Reading the interface between a nanobody and a DUF995 protein

The target was a DUF995 domain-containing protein from Hydrogenophaga, possibly a single domain of it. Its binding site combined strands and loops, with a mix of hydrophobic, polar and charged side chains.

Target sequence: MRALLSVLLLPLSAMAQSAMPTEFPADTAPISDEALTERMAGKVYRAKLTDGATWRLEYKKNGYAFLNTGTGFSDSGKWSAKQGQLCSEWSRIASSCLETRTNSEAVYIKRATGEVVALRPD

Starting nanobody: QVQLVESGGGLVQAGGSLRLSCAASGSTSSIYYMGWYRQAPGKERELVAAIITRSGSTYYADSVKGRFTISRDNAKNTVYLQMNSLKPEDTAVYYCAAENSATLTLYWGQGTQVTVSS

A model of the two together, with the target as the first chain:
Amino acid sequence: MRALLSVLLLPLSAMAQSAMPTEFPADTAPISDEALTERMAGKVYRAKLTDGATWRLEYKKNGYAFLNTGTGFSDSGKWSAKQGQLCSEWSRIASSCLETRTNSEAVYIKRATGEVVALRPD
Amino acid sequence: QVQLVESGGGLVQAGGSLRLSCAASGSTSSIYYMGWYRQAPGKERELVAAIITRSGSTYYADSVKGRFTISRDNAKNTVYLQMNSLKPEDTAVYYCAAENSATLTLYWGQGTQVTVSS
Repeated sequence: MRALLSVLLLPLSAMAQSAMPTEFPADTAPISDEALTERMAGKVYRAKLTDGATWRLEYKKNGYAFLNTGTGFSDSGKWSAKQGQLCSEWSRIASSCLETRTNSEAVYIKRATGEVVALRPD
Repeated sequence: QVQLVESGGGLVQAGGSLRLSCAASGSTSSIYYMGWYRQAPGKERELVAAIITRSGSTYYADSVKGRFTISRDNAKNTVYLQMNSLKPEDTAVYYCAAENSATLTLYWGQGTQVTVSS
């Protein structure tokens, strides 16, 4: 009698890997323009990118947005929610409408680079 | 203040291979991200593959997974896109992009044509 016990061990290398997230977390959902506007308006969000860069994003109720990075870079622009996307028309960096999903913890955006970034309330 | 120079495009038969190169020069010390995008006639530019410089993390579009490989030579600030098992639907202008993490500036190359005949 041959007993073949195959244990599939997925390699877990917590020290060697730093993965760029390109998928939204499974517990996130699309968001309506009204709900996204309510979620962002009058709020400050912070983000930490995979490479350790940091953002502070302020979304004013009057439609202006402000970006500050941990390196001292800053920008300003206008923001809106359109078709479930977080849209920004920036003065210095490229304007965009970014695919957006949310859960109770964060607003997740997919950057033009493909990176999924968590915006967490400040 | 970052210049990107692509090379390696051309005409190839379906099933063939090409290797694209993108060399970055200028103010490259804060380049966070390098990636390949493509644009076919009448279509929007789409992300194909990317690599984050500090972590080495990679991304691939579903349409190219298992066929394309992005790699980077940090010493030369050069990324490569190895494209295997090419299909006619891979026909596009391929653009290299790089992002300066200090200024969030996304730089673009001028593009290289890839044409897959069959």

Numbering ran sequentially along each chain, without an antibody scheme. Initially, binder Tyr32 (CDR1) and Ile52 (CDR2) rested on target Asp51, and binder Tyr33 (CDR1) hydrogen-bonded to the backbone of target Thr113. Binder Ser57 and Tyr59 (CDR2) met target Ala19 and Thr22. In CDR3, Glu99 formed a salt bridge with target Arg111, Thr103 touched target Phe73, and Leu104 lay against target Trp55 and Ile93.

All structures and effects on binding were computed rather than measured, reflecting how a structure prediction model judged the interface. Each variant was built on the running best, at first the starting design, and compared with it.

T53E/L104I was predicted to be harmless but no improvement, and was not kept. Binder Thr53 in CDR2 had lacked a stable partner, whereas Leu104 had touched target Trp55 and Ile93. The variant could not be placed reliably, so its contacts offered no explanation.

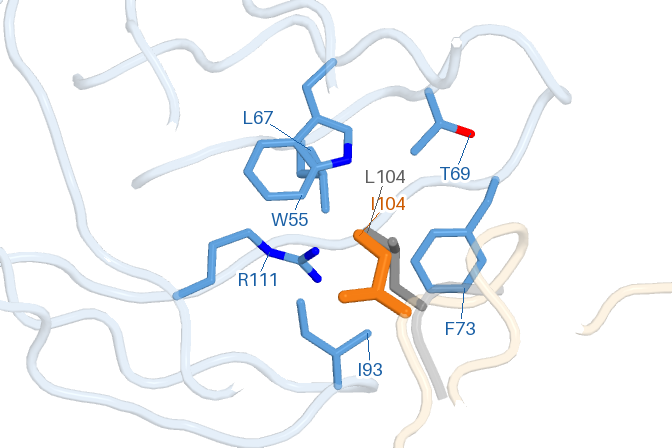
L104I near target Trp55, Phe73 and Ile93, with the old side chain gray, the new one orange and target residues blue. In every panel, a dashed line is a polar contact in that particular model; the description keeps to bonds found in a majority of the models.

Y32D/Y33A underperformed in silico. It removed the CDR1 rings that had met target Asp51 and Thr113, and its binding geometry was uncertain. Lost packing or repulsion between aspartates may have contributed, but neither replacement was isolated.

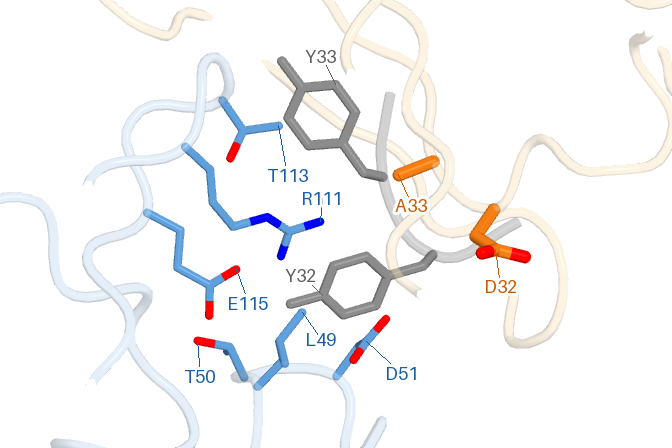
Y32D/Y33A with target Asp51, Thr113 and Glu115.

With Y59A, predicted affinity rose sharply, making this the running best. Binder Tyr59 had leaned on target Thr22, while alanine met target Met20. Binder Tyr32 gained a hydrogen bond to the backbone of target Thr50 and contact with target Glu115, and binder Ser55 reached target Asp51, although binder Thr103 left target Phe73. Removing bulk probably let the nanobody settle differently.

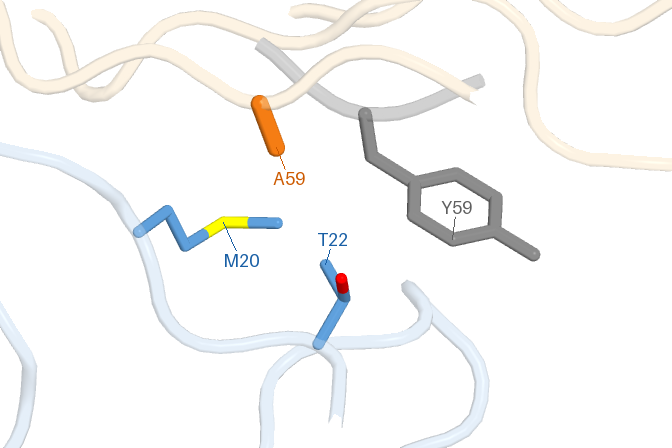
Y59A beside target Met20 and Thr22.

S57Q was predicted to impair binding. The CDR2 serine had hydrogen-bonded to target Ser18 and nestled against Ser18 and Ala19. Glutamine lay on target Thr50 instead, and binder Tyr32 lost its bond to that residue's backbone. The longer side chain apparently traded a close local fit for a disruptive contact.

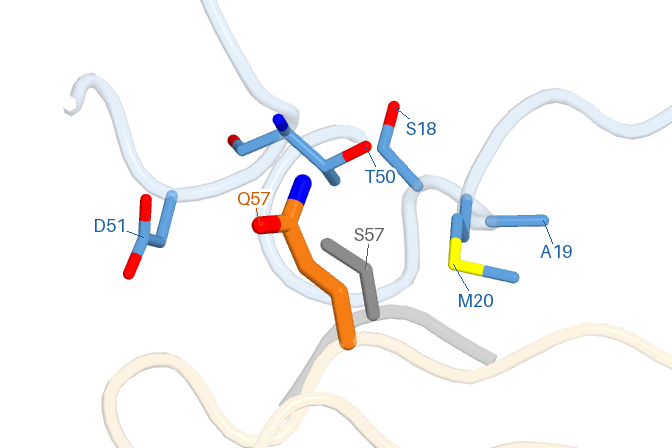
S57Q among target Ser18, Ala19 and Thr50.

G56Y was predicted to be tolerated, leaving the running best unchanged. Glycine and tyrosine alike only grazed target Ser18, suggesting that this CDR2 position had room for a ring but little for it to grip.

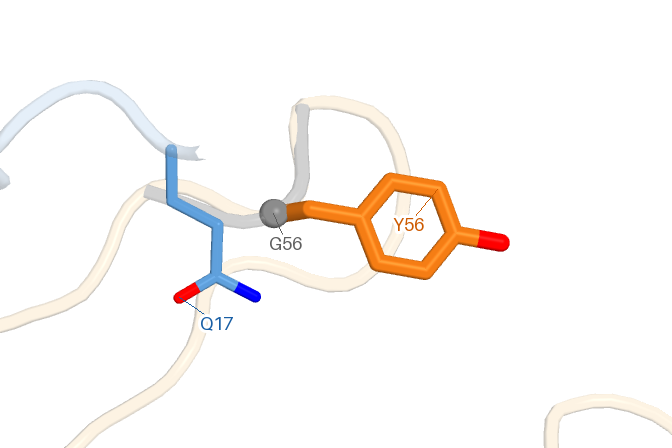
G56Y with target Gln17.

I52F was predicted to be severely damaging. Like isoleucine, phenylalanine contacted target Met20, Thr50 and Asp51, but binder Tyr32 lost its hold on target Leu49, Thr50 and Asp51. The ring may have fitted poorly between the target loops.

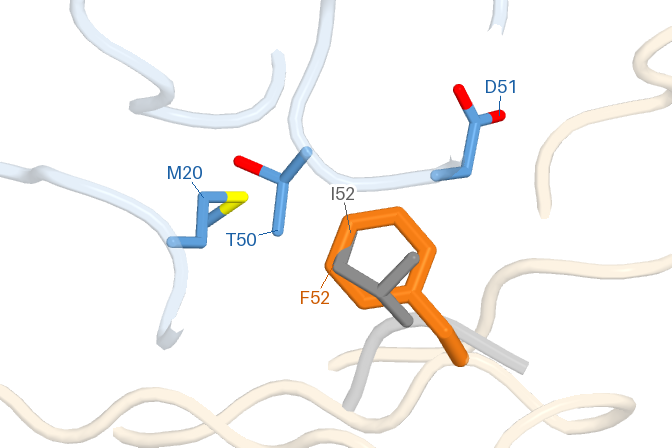
I52F amid target Met20, Thr50 and Asp51.

Predicted affinity fell steeply with I52G. The side chain that had bridged target Met20, Thr50 and Asp51 was gone, and no dependable arrangement emerged. Glycine plausibly left a cavity and loosened CDR2.

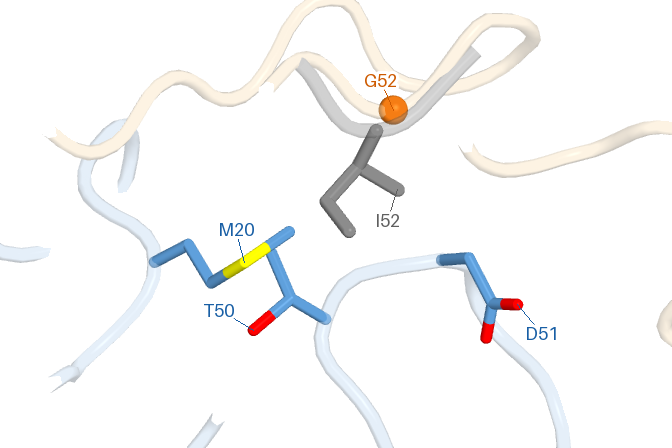
I52G with target Met20, Thr50 and Asp51.

I52V performed about as well as the running best in silico and was not adopted. Valine kept isoleucine's target partners. Binder Tyr32 lost the same contacts as with I52F, so those losses alone could not explain the phenylalanine result. Together, the replacements suggested a preference for a medium-sized, branched aliphatic side chain.

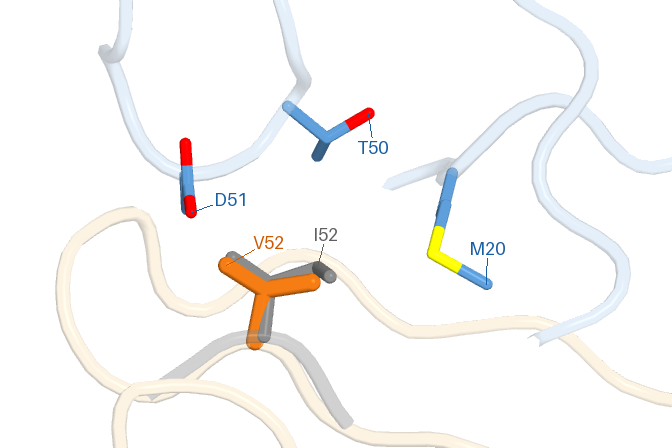
I52V beside target Met20, Thr50 and Asp51.

T58S underperformed by a wide margin in silico. Both CDR2 residues made main-chain hydrogen bonds with the backbone of target Ser18 and Met20. Elsewhere, binder Tyr32 parted from target Thr50 and Glu115, and binder Arg54 stopped packing against target Asp51. Threonine's beta branch favors an extended backbone and may have steadied this segment.

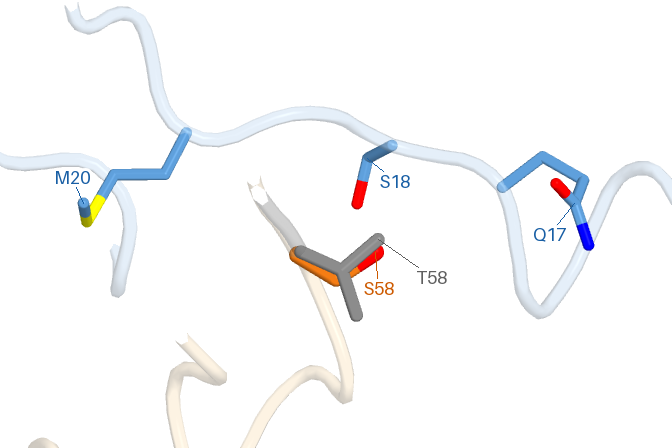
T58S alongside target Ser18 and Met20.

R54Y was predicted to be harmful. The CDR2 arginine had formed a salt bridge with target Asp51, whereas tyrosine kept the packing and hydrogen-bonded to that residue's backbone. Binder Tyr32 lost contacts, and binder Glu99 came near the like-charged target Asp51. A positive charge seemed better suited to this acidic spot.

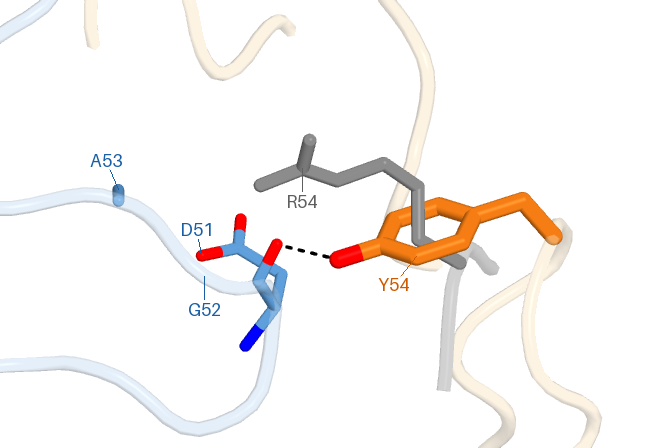
R54Y near target Asp51, Gly52 and Ala53.

L104W was predicted to improve binding and joined Y59A in the running best. Leucine had by then touched target Trp55, Phe73 and Ile93. Tryptophan gave up target Ile93 but added Leu49 and Thr69, while binder Leu106 reached target Thr113. The broad indole ring probably covered this largely hydrophobic patch more fully.

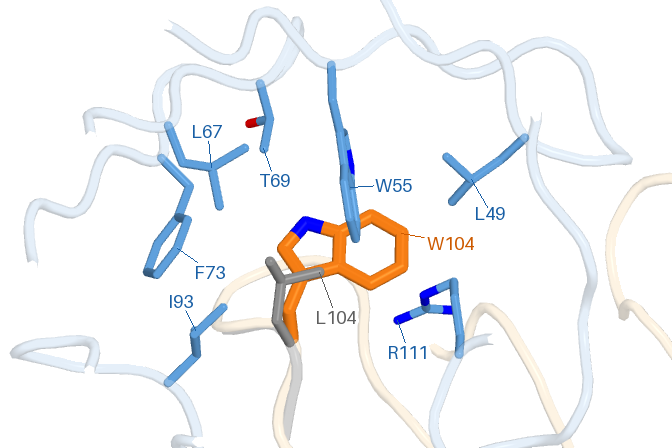
L104W among target Leu49, Trp55, Thr69 and Phe73.

Y32H lowered predicted affinity. Tyrosine had spanned target Leu49, Asp51 and Glu115, hydrogen-bonding to Glu115 and the Thr50 backbone. Histidine touched and bonded to target Asp51 only, and some CDR2 packing disappeared despite new framework contacts. The smaller ring seemed unable to match tyrosine's reach.

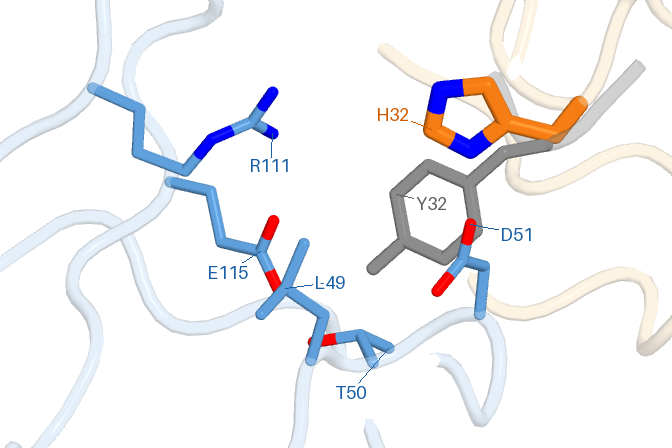
Y32H with target Leu49, Thr50, Asp51 and Glu115.

L106W was predicted to impair binding greatly. The CDR3 leucine had rested against target Thr113, and the variant had no trustworthy placement. Crowding by the larger side chain was a possible cause.

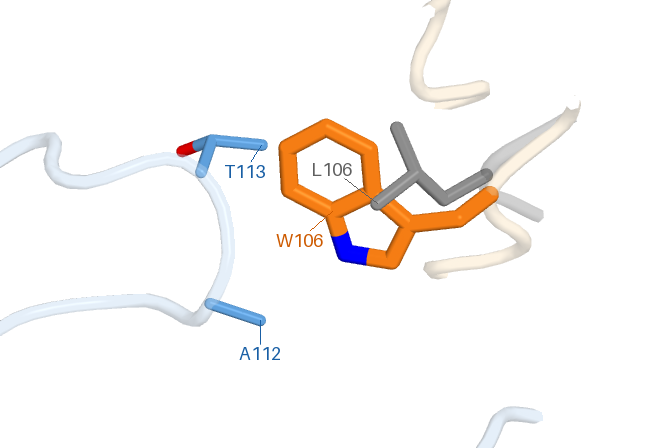
L106W laid onto the earlier design's pose, near target Ala112 and Thr113.

Y32E brought a large fall in predicted affinity. It removed the ring and hydroxyl that had engaged target Leu49, Thr50, Asp51 and Glu115, and the new contacts could not be established. A carboxylate between acidic target residues would probably have been repelled, consistent with the earlier variant containing Y32D.

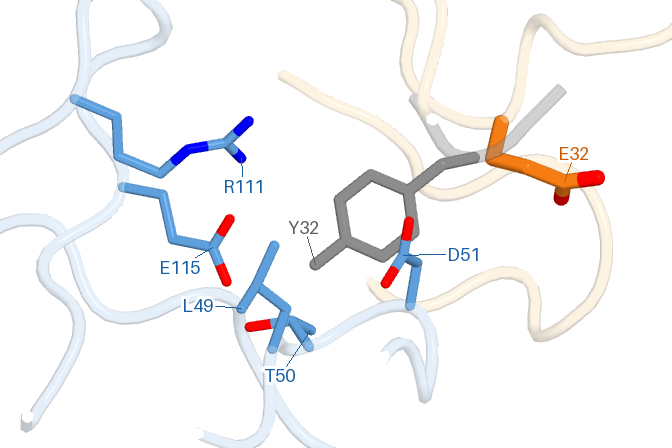
Y32E near target Asp51, Arg111 and Glu115.

S55P/A59L was predicted to be very harmful. Binder Ser55 had touched target Asp51, and binder Ala59 had touched target Met20, but the variant gave no convincing complex. Proline might have distorted CDR2, or leucine might have restored unwelcome bulk at position 59; the effects could not be separated.

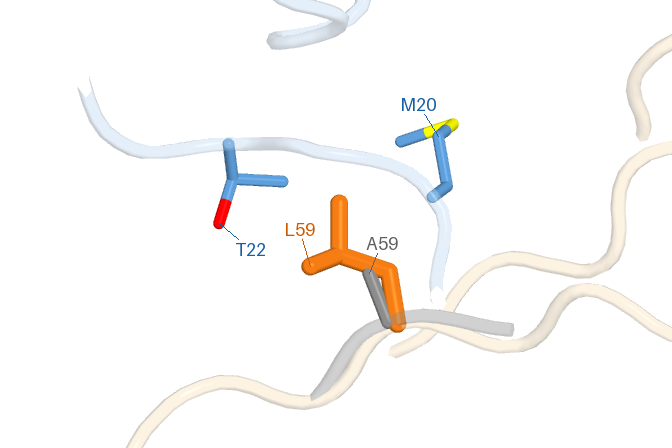
A59L superimposed on the earlier design's pose, with target Met20 and Thr22.

Y33L/T58V strongly outperformed the running best in silico, and both replacements were carried forward. Binder Leu33 retained packing with target Met20 and Thr113 without tyrosine's hydrogen bond, and binder framework residue Tyr37 gained packing against target Thr113. Binder Val58 preserved the backbone pairing with target Ser18 and Met20. Valine's beta branch fitted the reasoning from T58S, but these modest contact changes did not explain so large a gain, and neither replacement could be credited alone.

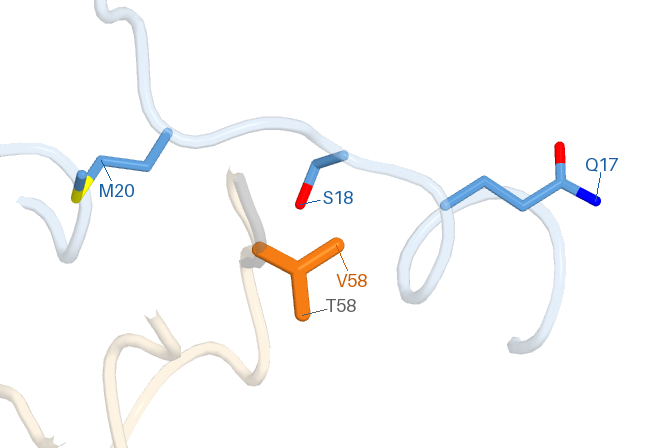
T58V alongside target Gln17, Ser18 and Met20.

A102G left predicted affinity essentially unchanged and was not retained. Either residue at this CDR3 position merely brushed target Phe73. Binder Arg54 gained a hydrogen bond to the backbone of target Asp51, without evident benefit.

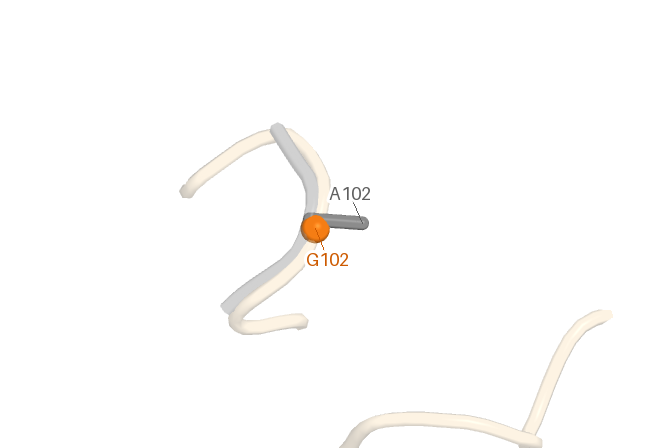
A102G, with no target residue close enough to be drawn.

G56Q/E99I was predicted to be damaging. Binder position 56 went from no consistent contact to skimming target Gln17 and Ser18. Binder Ile99 scarcely reached target Arg111 and Thr113, forfeiting glutamate's salt bridge, and binder Leu106 left target Thr113. Since position 56 had tolerated tyrosine, the lost charge pair was the likelier cause, though it was not tested alone.

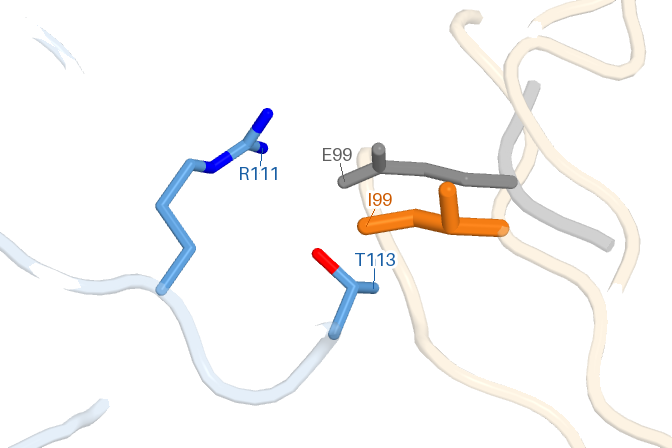
E99I beside target Arg111 and Thr113.

The best design overall carried Y33L/T58V/Y59A/L104W. It far outperformed the starting nanobody in silico, and its interface was predicted with confidence.

Final sequence: QVQLVESGGGLVQAGGSLRLSCAASGSTSSIYLMGWYRQAPGKERELVAAIITRSGSVAYADSVKGRFTISRDNAKNTVYLQMNSLKPEDTAVYYCAAENSATWTLYWGQGTQVTVSS

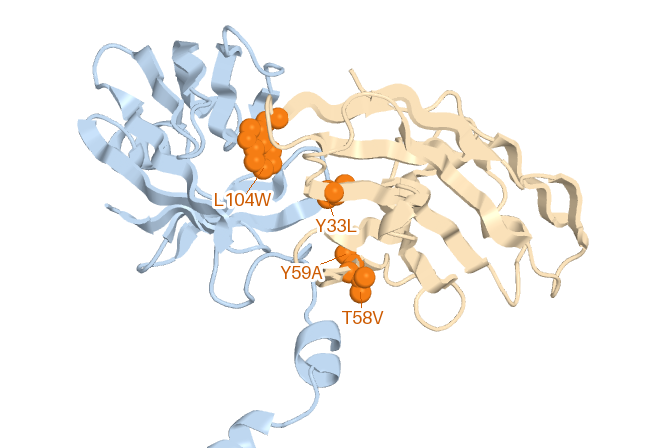
The whole final complex, with the target pale blue, the binder pale orange and the side chains of Y33L/T58V/Y59A/L104W as orange spheres.

The predictions favored a binder with aromatic anchors: Tyr32 reaching across target Leu49, Thr50, Asp51 and Glu115, and Trp104 covering the patch around target Trp55 and Phe73. Along target Ser18 to Met20, they favored a compact CDR2, with a short hydrogen-bonding serine at 57, a beta-branched residue at 58 and a small alanine at 59. Binder position 52 suited isoleucine or valine. Leucines at binder positions 33 and 106 met target Thr113, with Leu33 supported only in combination with Val58. Complementary charges also appeared useful, with binder Arg54 near target Asp51 and binder Glu99 paired with target Arg111.

The predictions argued against histidine or an acid at binder position 32, glycine or phenylalanine at 52, serine at 58, extra bulk at 57, 59 or 106, and removing the charge at 54 or, less certainly, 99. Proline at 55 remained suspect. Binder positions 56 and 102 lay at the fringe of the interface, where the single replacements tried made little predicted difference.